Our starting design is a nanobody, a single antibody domain, and the model cannot place it with confidence on its target, the transcriptional regulatory protein KdpE. Every structure and binding effect here is computed, not measured. Residues are numbered sequentially along each chain, not by an antibody scheme.

The target sequence is: MGDTAAPFALGDLVIDYAQRRVEIADQPVHLTPIEYEMLRVLSLNGGRPLTHEQLLRRVWRVTHSGDPQVVRTHMRRLRRKLGDDADSPRYIFTEPRVGYRMPEAEVVD

The starting nanobody is: QVQLVESGGGLVQAGGSLRLSCAASGSISSIDSMGWYRQAPGKQRDFLAVIDSDGDADYADSVKGRFTISRDNAKNTAYLQMNSLKVEDTAVYYCAAAVDLGGISTYWGQGTQVTVSS

Modelled complex:
Amino acid sequence: MGDTAAPFALGDLVIDYAQRRVEIADQPVHLTPIEYEMLRVLSLNGGRPLTHEQLLRRVWRVTHSGDPQVVRTHMRRLRRKLGDDADSPRYIFTEPRVGYRMPEAEVVD
Amino acid sequence: QVQLVESGGGLVQAGGSLRLSCAASGSISSIDSMGWYRQAPGKQRDFLAVIDSDGDADYADSVKGRFTISRDNAKNTAYLQMNSLKVEDTAVYYCAAAVDLGGISTYWGQGTQVTVSS
Repeated sequence: MGDTAAPFALGDLVIDYAQRRVEIADQPVHLTPIEYEMLRVLSLNGGRPLTHEQLLRRVWRVTHSGDPQVVRTHMRRLRRKLGDDADSPRYIFTEPRVGYRMPEAEVVD
Repeated sequence: QVQLVESGGGLVQAGGSLRLSCAASGSISSIDSMGWYRQAPGKQRDFLAVIDSDGDADYADSVKGRFTISRDNAKNTAYLQMNSLKVEDTAVYYCAAAVDLGGISTYWGQGTQVTVSS
């Protein structure tokens, strides 16, 4: 169902869900399957924080026994590939003791 | 159906070196990434290093310059070369692998003890 959603746009970031393509400033970004799925889940839930447990369930398909450090490891890799900075984020914000959030997509005229 | 086995831990004097290995076996079609973590008594498990299938590596700031991760894709094995070891590096060291088995799953080893004496 995410593959039929309209493209996501936020600043320089564009996600084409139909083609599973990601661009920063019109340049393709190569993401692993985990990194792409994490970005897809966050972006489709823009404006809403997702907990480590929610990301484990949705991305890694584990029930309740997954190690939240797995999420942190892959989030750091995803941020690096997007050119994002955890201390001064543009795309992915850390919500302390909750999880991670992306802003809502920008309105495209 | 995937097992990770760490080896190479032990006792070493401060300033010394150790090389850890993590071999993955079982039903493996591809490994997306492999990583190393550690946990000291009473502390959370800390990230150390990760390496993807293309050989791109990332490190925690606390070990950058001292630790080097590498992998041998043909053997499904990751290595952690640990140099200039400090007493603070004493911990149980864990390997993790993200494996694609019709969905991405993360597997953990049982850990290997590293003890650094002064």

We begin with D52Y/D58Q, which replaces two aspartates in the binder's CDR2 loop, neither with known contacts. This candidate is disfavored by the calculation. Its position remains uncertain, so contacts cannot tell us why.

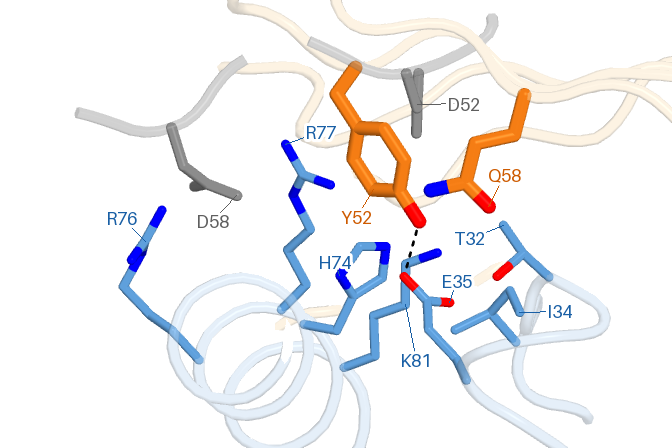
D52Y/D58Q is shown with target residues including Arg76, Arg77 and Lys81, with old side chains gray, new ones orange and target residues blue. In every panel, a dashed line is a polar contact in that particular model; only those that persist from model to model count as bonds in the text.

Next, S33D/T106G changes a CDR1 serine and a CDR3 threonine, again without known partners. The prediction is essentially unchanged. There is still no reliable placement, and we keep the starting design.

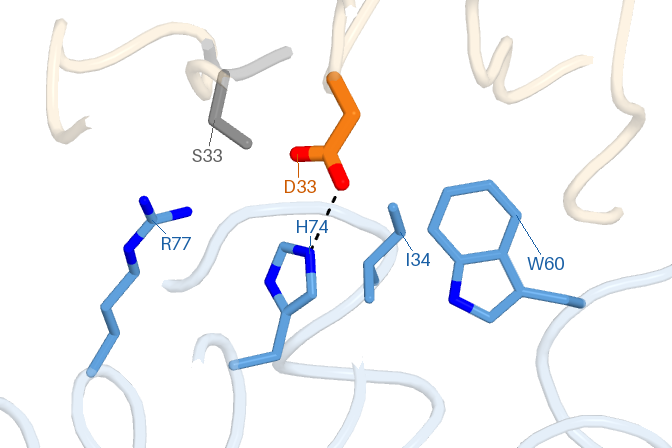
S33D is shown with the target's Ile34, Trp60, His74 and Arg77.

D32E/D58K lengthens an acid in CDR1 and reverses a charge in CDR2, at sites whose contacts are unknown. The pair is predicted to diminish binding. With the complex still unresolved, neither swap can be singled out.

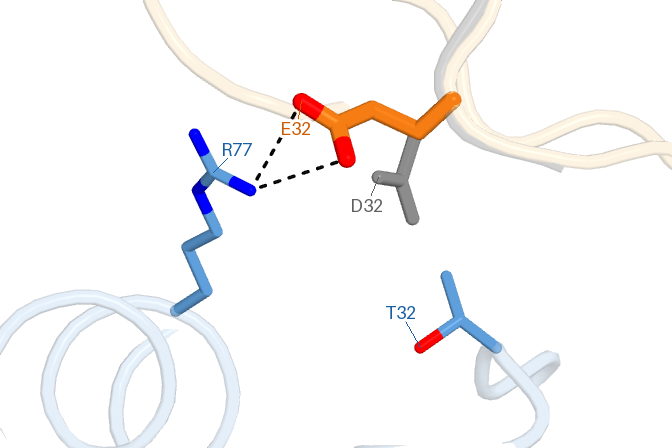
D32E is shown with the target's Thr32 and Arg77, the old binder laid onto the new pose.

V50I/D58S enlarges a CDR2 valine and trades Asp58 for serine; neither old residue has an assigned partner. It scores below the start and finds no dependable pose. All the losing candidates so far remove Asp58, which hints that this acid matters.

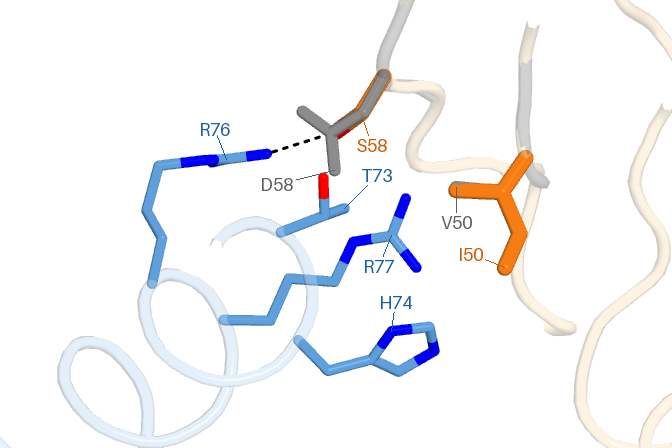
V50I/D58S is shown with the target's Thr73, His74, Arg76 and Arg77, the old binder laid onto the new pose.

S33T/T106Y returns to the unplaced Ser33 and Thr106, adding a methyl group and an aromatic ring. The calculation strongly favors it, and it becomes the best design so far. Now we have a pose: the binder's Thr33 rests against the target's His74, and Tyr106 against the target's Trp60 and Val70. A broad ring plausibly suits that hydrophobic patch, though the swaps share the credit.

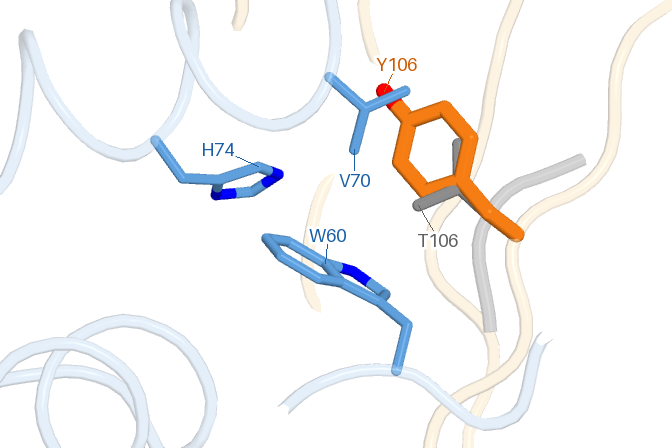
T106Y is shown with the target's Trp60, Val70 and His74.

On that design we try D56S/S105R. The binder's Asp56 forms salt bridges with the target's Arg77 and Arg80, plus a backbone hydrogen bond to Arg77, while Ser105 grazes the target's Arg61. The candidate is much less likely to bind, by the model, and the pose becomes uncertain. Removing an acid and adding a base both seem ill suited to these positive neighbors.

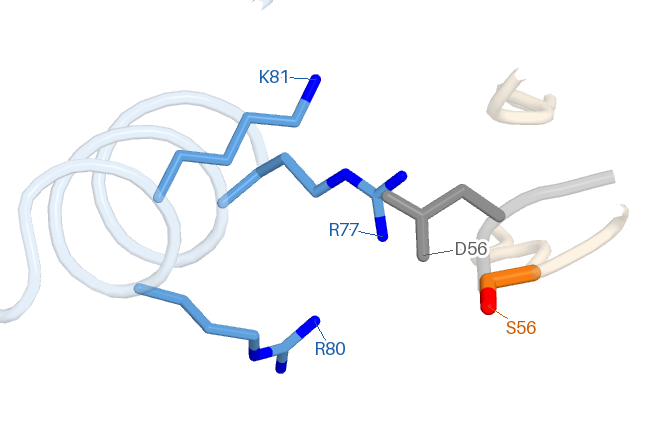
D56S is shown with the target's Arg77, Arg80 and Lys81.

T33N/L101V alters the threonine lying against the target's His74 and a CDR3 leucine that brushes the target's Arg61. It is computed to be highly unfavorable. No clear placement survives; perhaps asparagine fits poorly where the compact threonine sat, but we cannot separate the swaps.

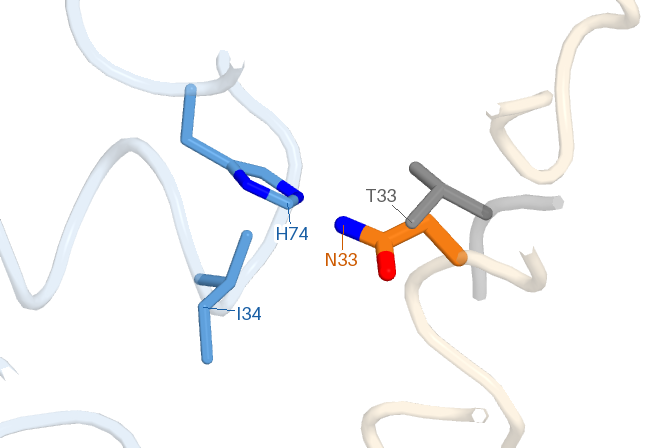
T33N is shown with the target's Ile34 and His74.

In V50A/Y106R, the outgoing valine packs against the target's Thr73 and Arg77, and the tyrosine covers its Trp60 and Val70. This scores far below the best design so far. The model can no longer settle on a pose, probably because nonpolar packing is weakened at two places together.

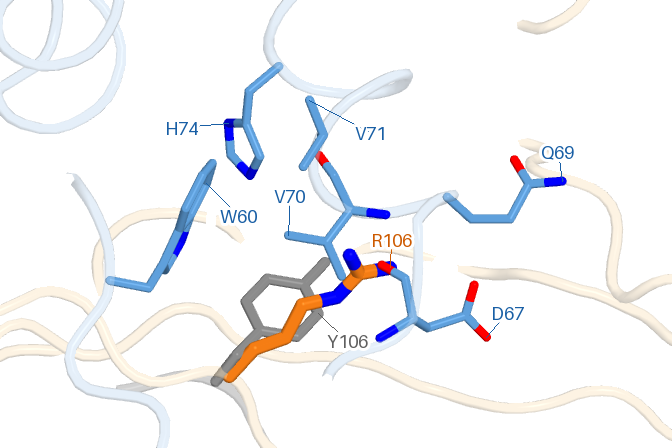
Y106R is shown with target residues including Trp60, Asp67 and Val70, the variant laid onto the earlier design's pose.

A57L/D58E lengthens two CDR2 neighbors. Ala57 only skims the target's Arg77 and Arg80, whereas Asp58 packs and forms salt bridges with both. The calculation disfavors the change. Leu57 hardly reaches Arg77, Glu58 pairs with the target's Arg76 instead, and the binder's Asp52 loses its packing on Arg77. Despite new contacts around the target's Thr32, Pro33 and Ile34, the shift suggests that an acid's reach matters as well as its charge.

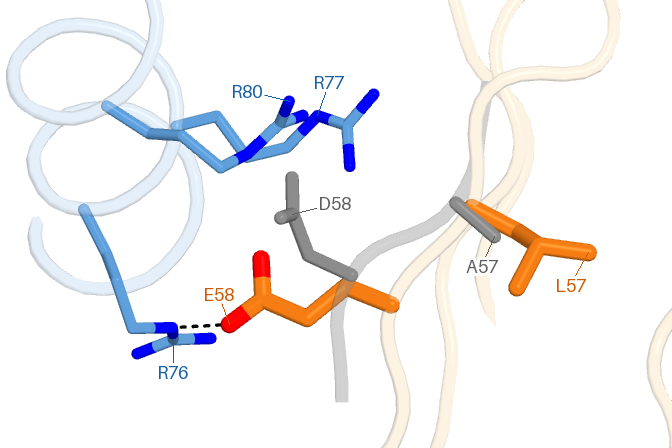
A57L/D58E is shown with the target's Arg76, Arg77 and Arg80.

D32Q/L101V neutralizes an aspartate lying on the target's Ile34 and shortens the leucine near its Arg61. It is predicted to boost binding and is carried forward. Gln32 packs against the target's Pro33 and Ile34 and hydrogen-bonds to the Ile34 backbone, while Val101 has no lasting contact. The binder's Thr33 trades packing on His74 for a hydrogen bond, its Phe47 meets the target's Arg76, and its Asp58 loses packing on Arg77. A neutral residue may suit the nonpolar Pro33 and Ile34 better. Since L101V is tolerated here, T33N becomes the likelier cause of the earlier loss.

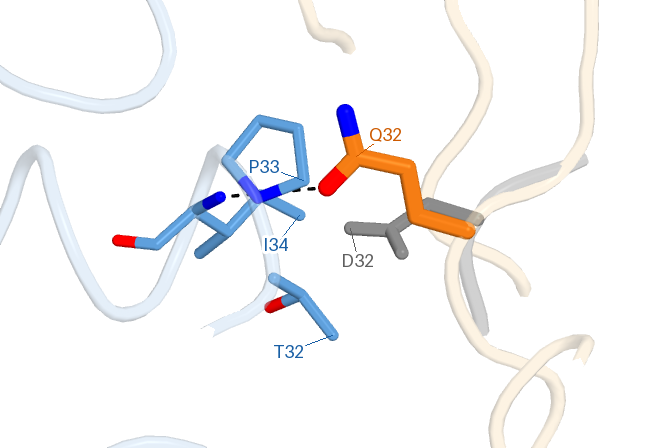
D32Q is shown with the target's Thr32, Pro33 and Ile34.

Q32Y/A98N replaces that glutamine on Pro33 and Ile34, along with a CDR3 alanine in faint contact with the target's Ile34, Trp60 and His74. It scores far above its parent, giving a new best design so far. Tyr32 keeps the packing without the backbone hydrogen bond. Asn98 sits against Ile34 and His74 and hydrogen-bonds to Trp60, and the binder's Asp54 gains a hydrogen bond to the target's His30. The pair probably helps by covering the proline with a ring and filling space that alanine left open.

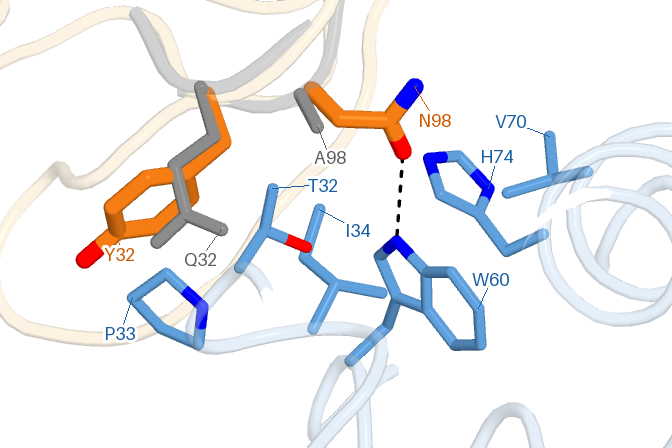
Q32Y/A98N is shown with target residues including Pro33, Ile34, Trp60 and His74.

From here comes D56Y/Y106S. Asp56 now bridges to the target's Arg80 and Lys81, keeping its backbone bond to Arg77; Tyr106 covers Trp60 and Val70 and hydrogen-bonds to the backbone of the target's Asp67. Predicted binding drops sharply. The placement turns unreliable, as we might expect after removing both a charged anchor and an aromatic one.

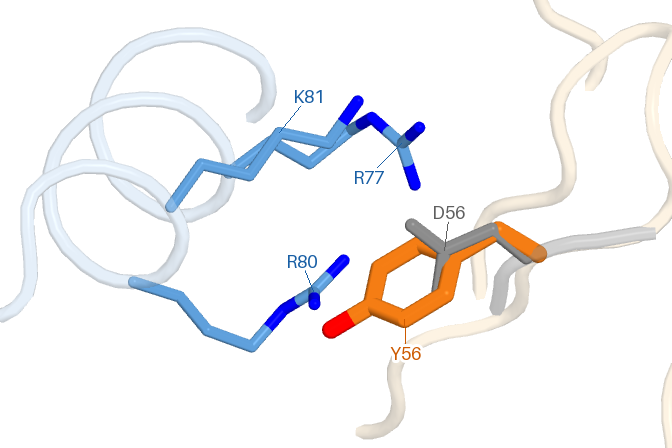
D56Y is shown with the target's Arg77, Arg80 and Lys81, the variant laid onto the earlier design's pose.

T33A/I104P changes the threonine bonded to the target's His74 and a CDR3 isoleucine nestled against its Ile34 and Trp60. The calculation heavily disfavors it. Ala33 scarcely meets His74, Pro104 retains only Ile34, and the binder's Asp52 and Asp56 lose their salt bridges to Lys81. New contacts elsewhere, including a hydrogen bond from Asn98 to His74, apparently cannot make up for the lost hydroxyl and packing.

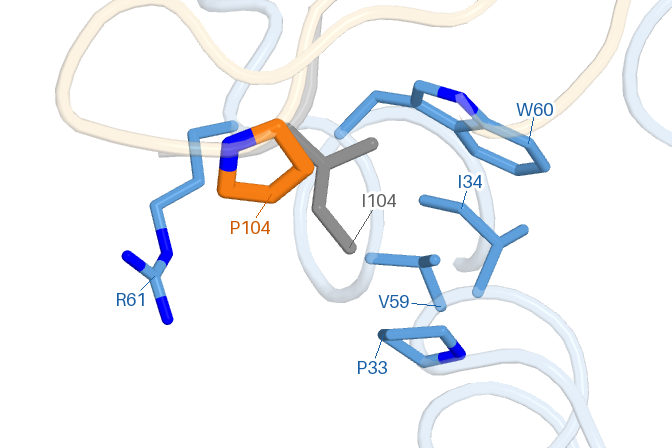
I104P is shown with target residues including Pro33, Ile34 and Trp60.

With D54R/Y59T, we replace the aspartate bonded to the target's His30 and a CDR2 tyrosine that makes a backbone hydrogen bond to its Arg76. The result is computed to be very unfavorable. The nanobody adopts another pose, in which Arg54 pairs with the target's Asp87 and Thr59 has no stable partner. Adding positive charge to this acidic loop may undermine the original arrangement.

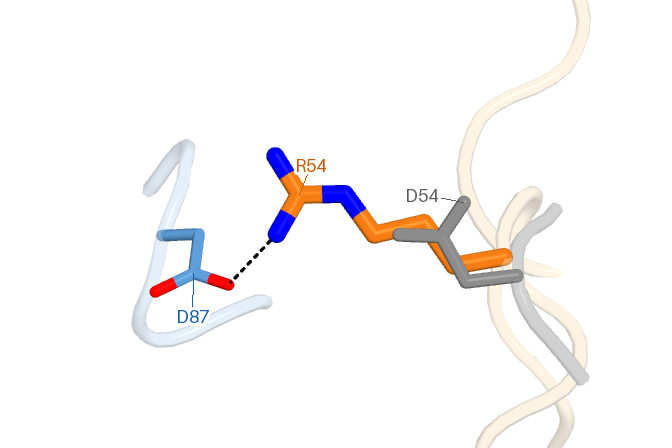
D54R is shown with the target's Asp87, the old binder laid onto the new pose.

Now consider D52P/Y106E. Asp52 packs against the target's Thr32 and Arg77 and forms salt bridges with Arg77 and Lys81, while Tyr106 holds Trp60, Val70 and the Asp67 backbone. By the model, this candidate is far less likely to bind, and it has no trustworthy pose. Proline removes a charge and may distort CDR2, and glutamate is probably a poor match for a hydrophobic patch beside an acid.

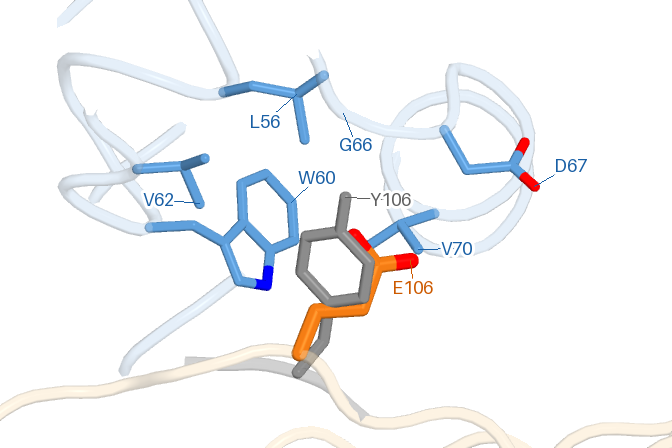
Y106E is shown with target residues including Trp60, Asp67 and Val70, the variant laid onto the earlier design's pose.

Y32L/D58Y exchanges the ring on the target's Pro33 and Ile34 and the acid paired with its Arg77 and Arg80. It is predicted to diminish binding greatly. The pose is again uncertain. Lost salt bridges would fit the other results at position 58, although leucine may also cover the proline less well.

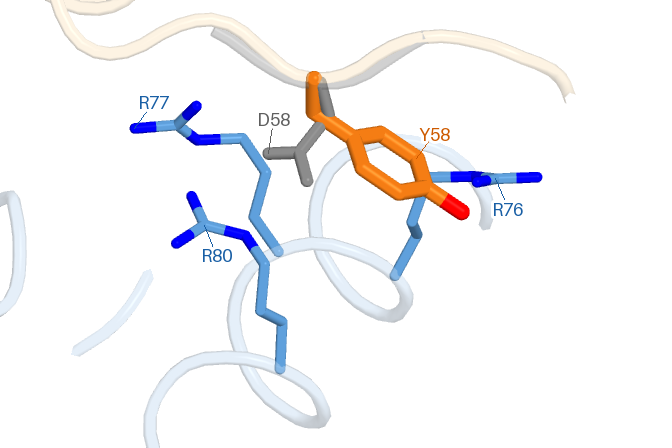
D58Y is shown with the target's Arg76, Arg77 and Arg80, the variant laid onto the earlier design's pose.

The best design overall is therefore the one reached with Q32Y/A98N, carrying D32Y/S33T/A98N/L101V/T106Y relative to the start. It scores far above the starting nanobody and has a confidently predicted interface.

Its sequence is: QVQLVESGGGLVQAGGSLRLSCAASGSISSIYTMGWYRQAPGKQRDFLAVIDSDGDADYADSVKGRFTISRDNAKNTAYLQMNSLKVEDTAVYYCAANVDVGGISYYWGQGTQVTVSS

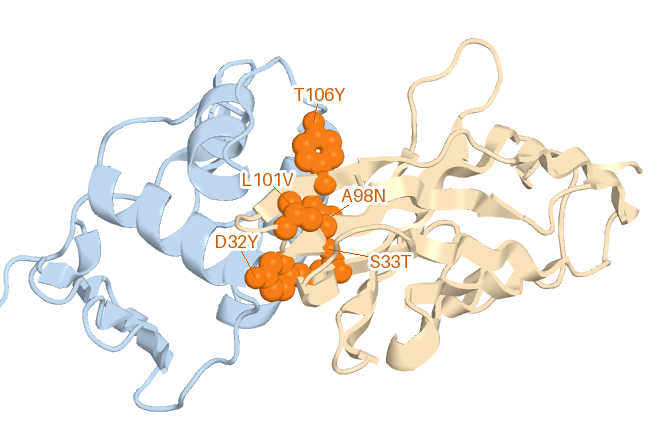
The final complex is shown with the target pale blue, the binder pale orange and side chains that differ from the start as orange spheres.

So what does KdpE want from a binder? The predictions favor acids facing its basic helix: aspartates at binder positions 52, 56 and 58 for Arg77, Arg80 and Lys81, with Asp54 reaching His30. Over the target's nonpolar surface, they favor Tyr32 on Pro33 and Ile34, Ile104 on Ile34 and Trp60, and Tyr106 on Trp60 and Val70. Between these regions they favor compact polar side chains, Thr33 bonding to His74 and Asn98 to Trp60.

Val50 adds packing on the target's Thr73 and Arg77. The binder's framework contributes too, though it is never varied: Tyr37 bonds to Thr73, Arg45 pairs with Asp67, Phe47 rests on Thr73 and Arg76, and Trp108 lies against Asp67.

The calculations argue against neutralizing, reversing or lengthening the CDR2 acids, against small or charged replacements for Tyr106, and against proline at 52 or 104. Because every candidate changes two residues, these preferences remain inferences from pairs of swaps.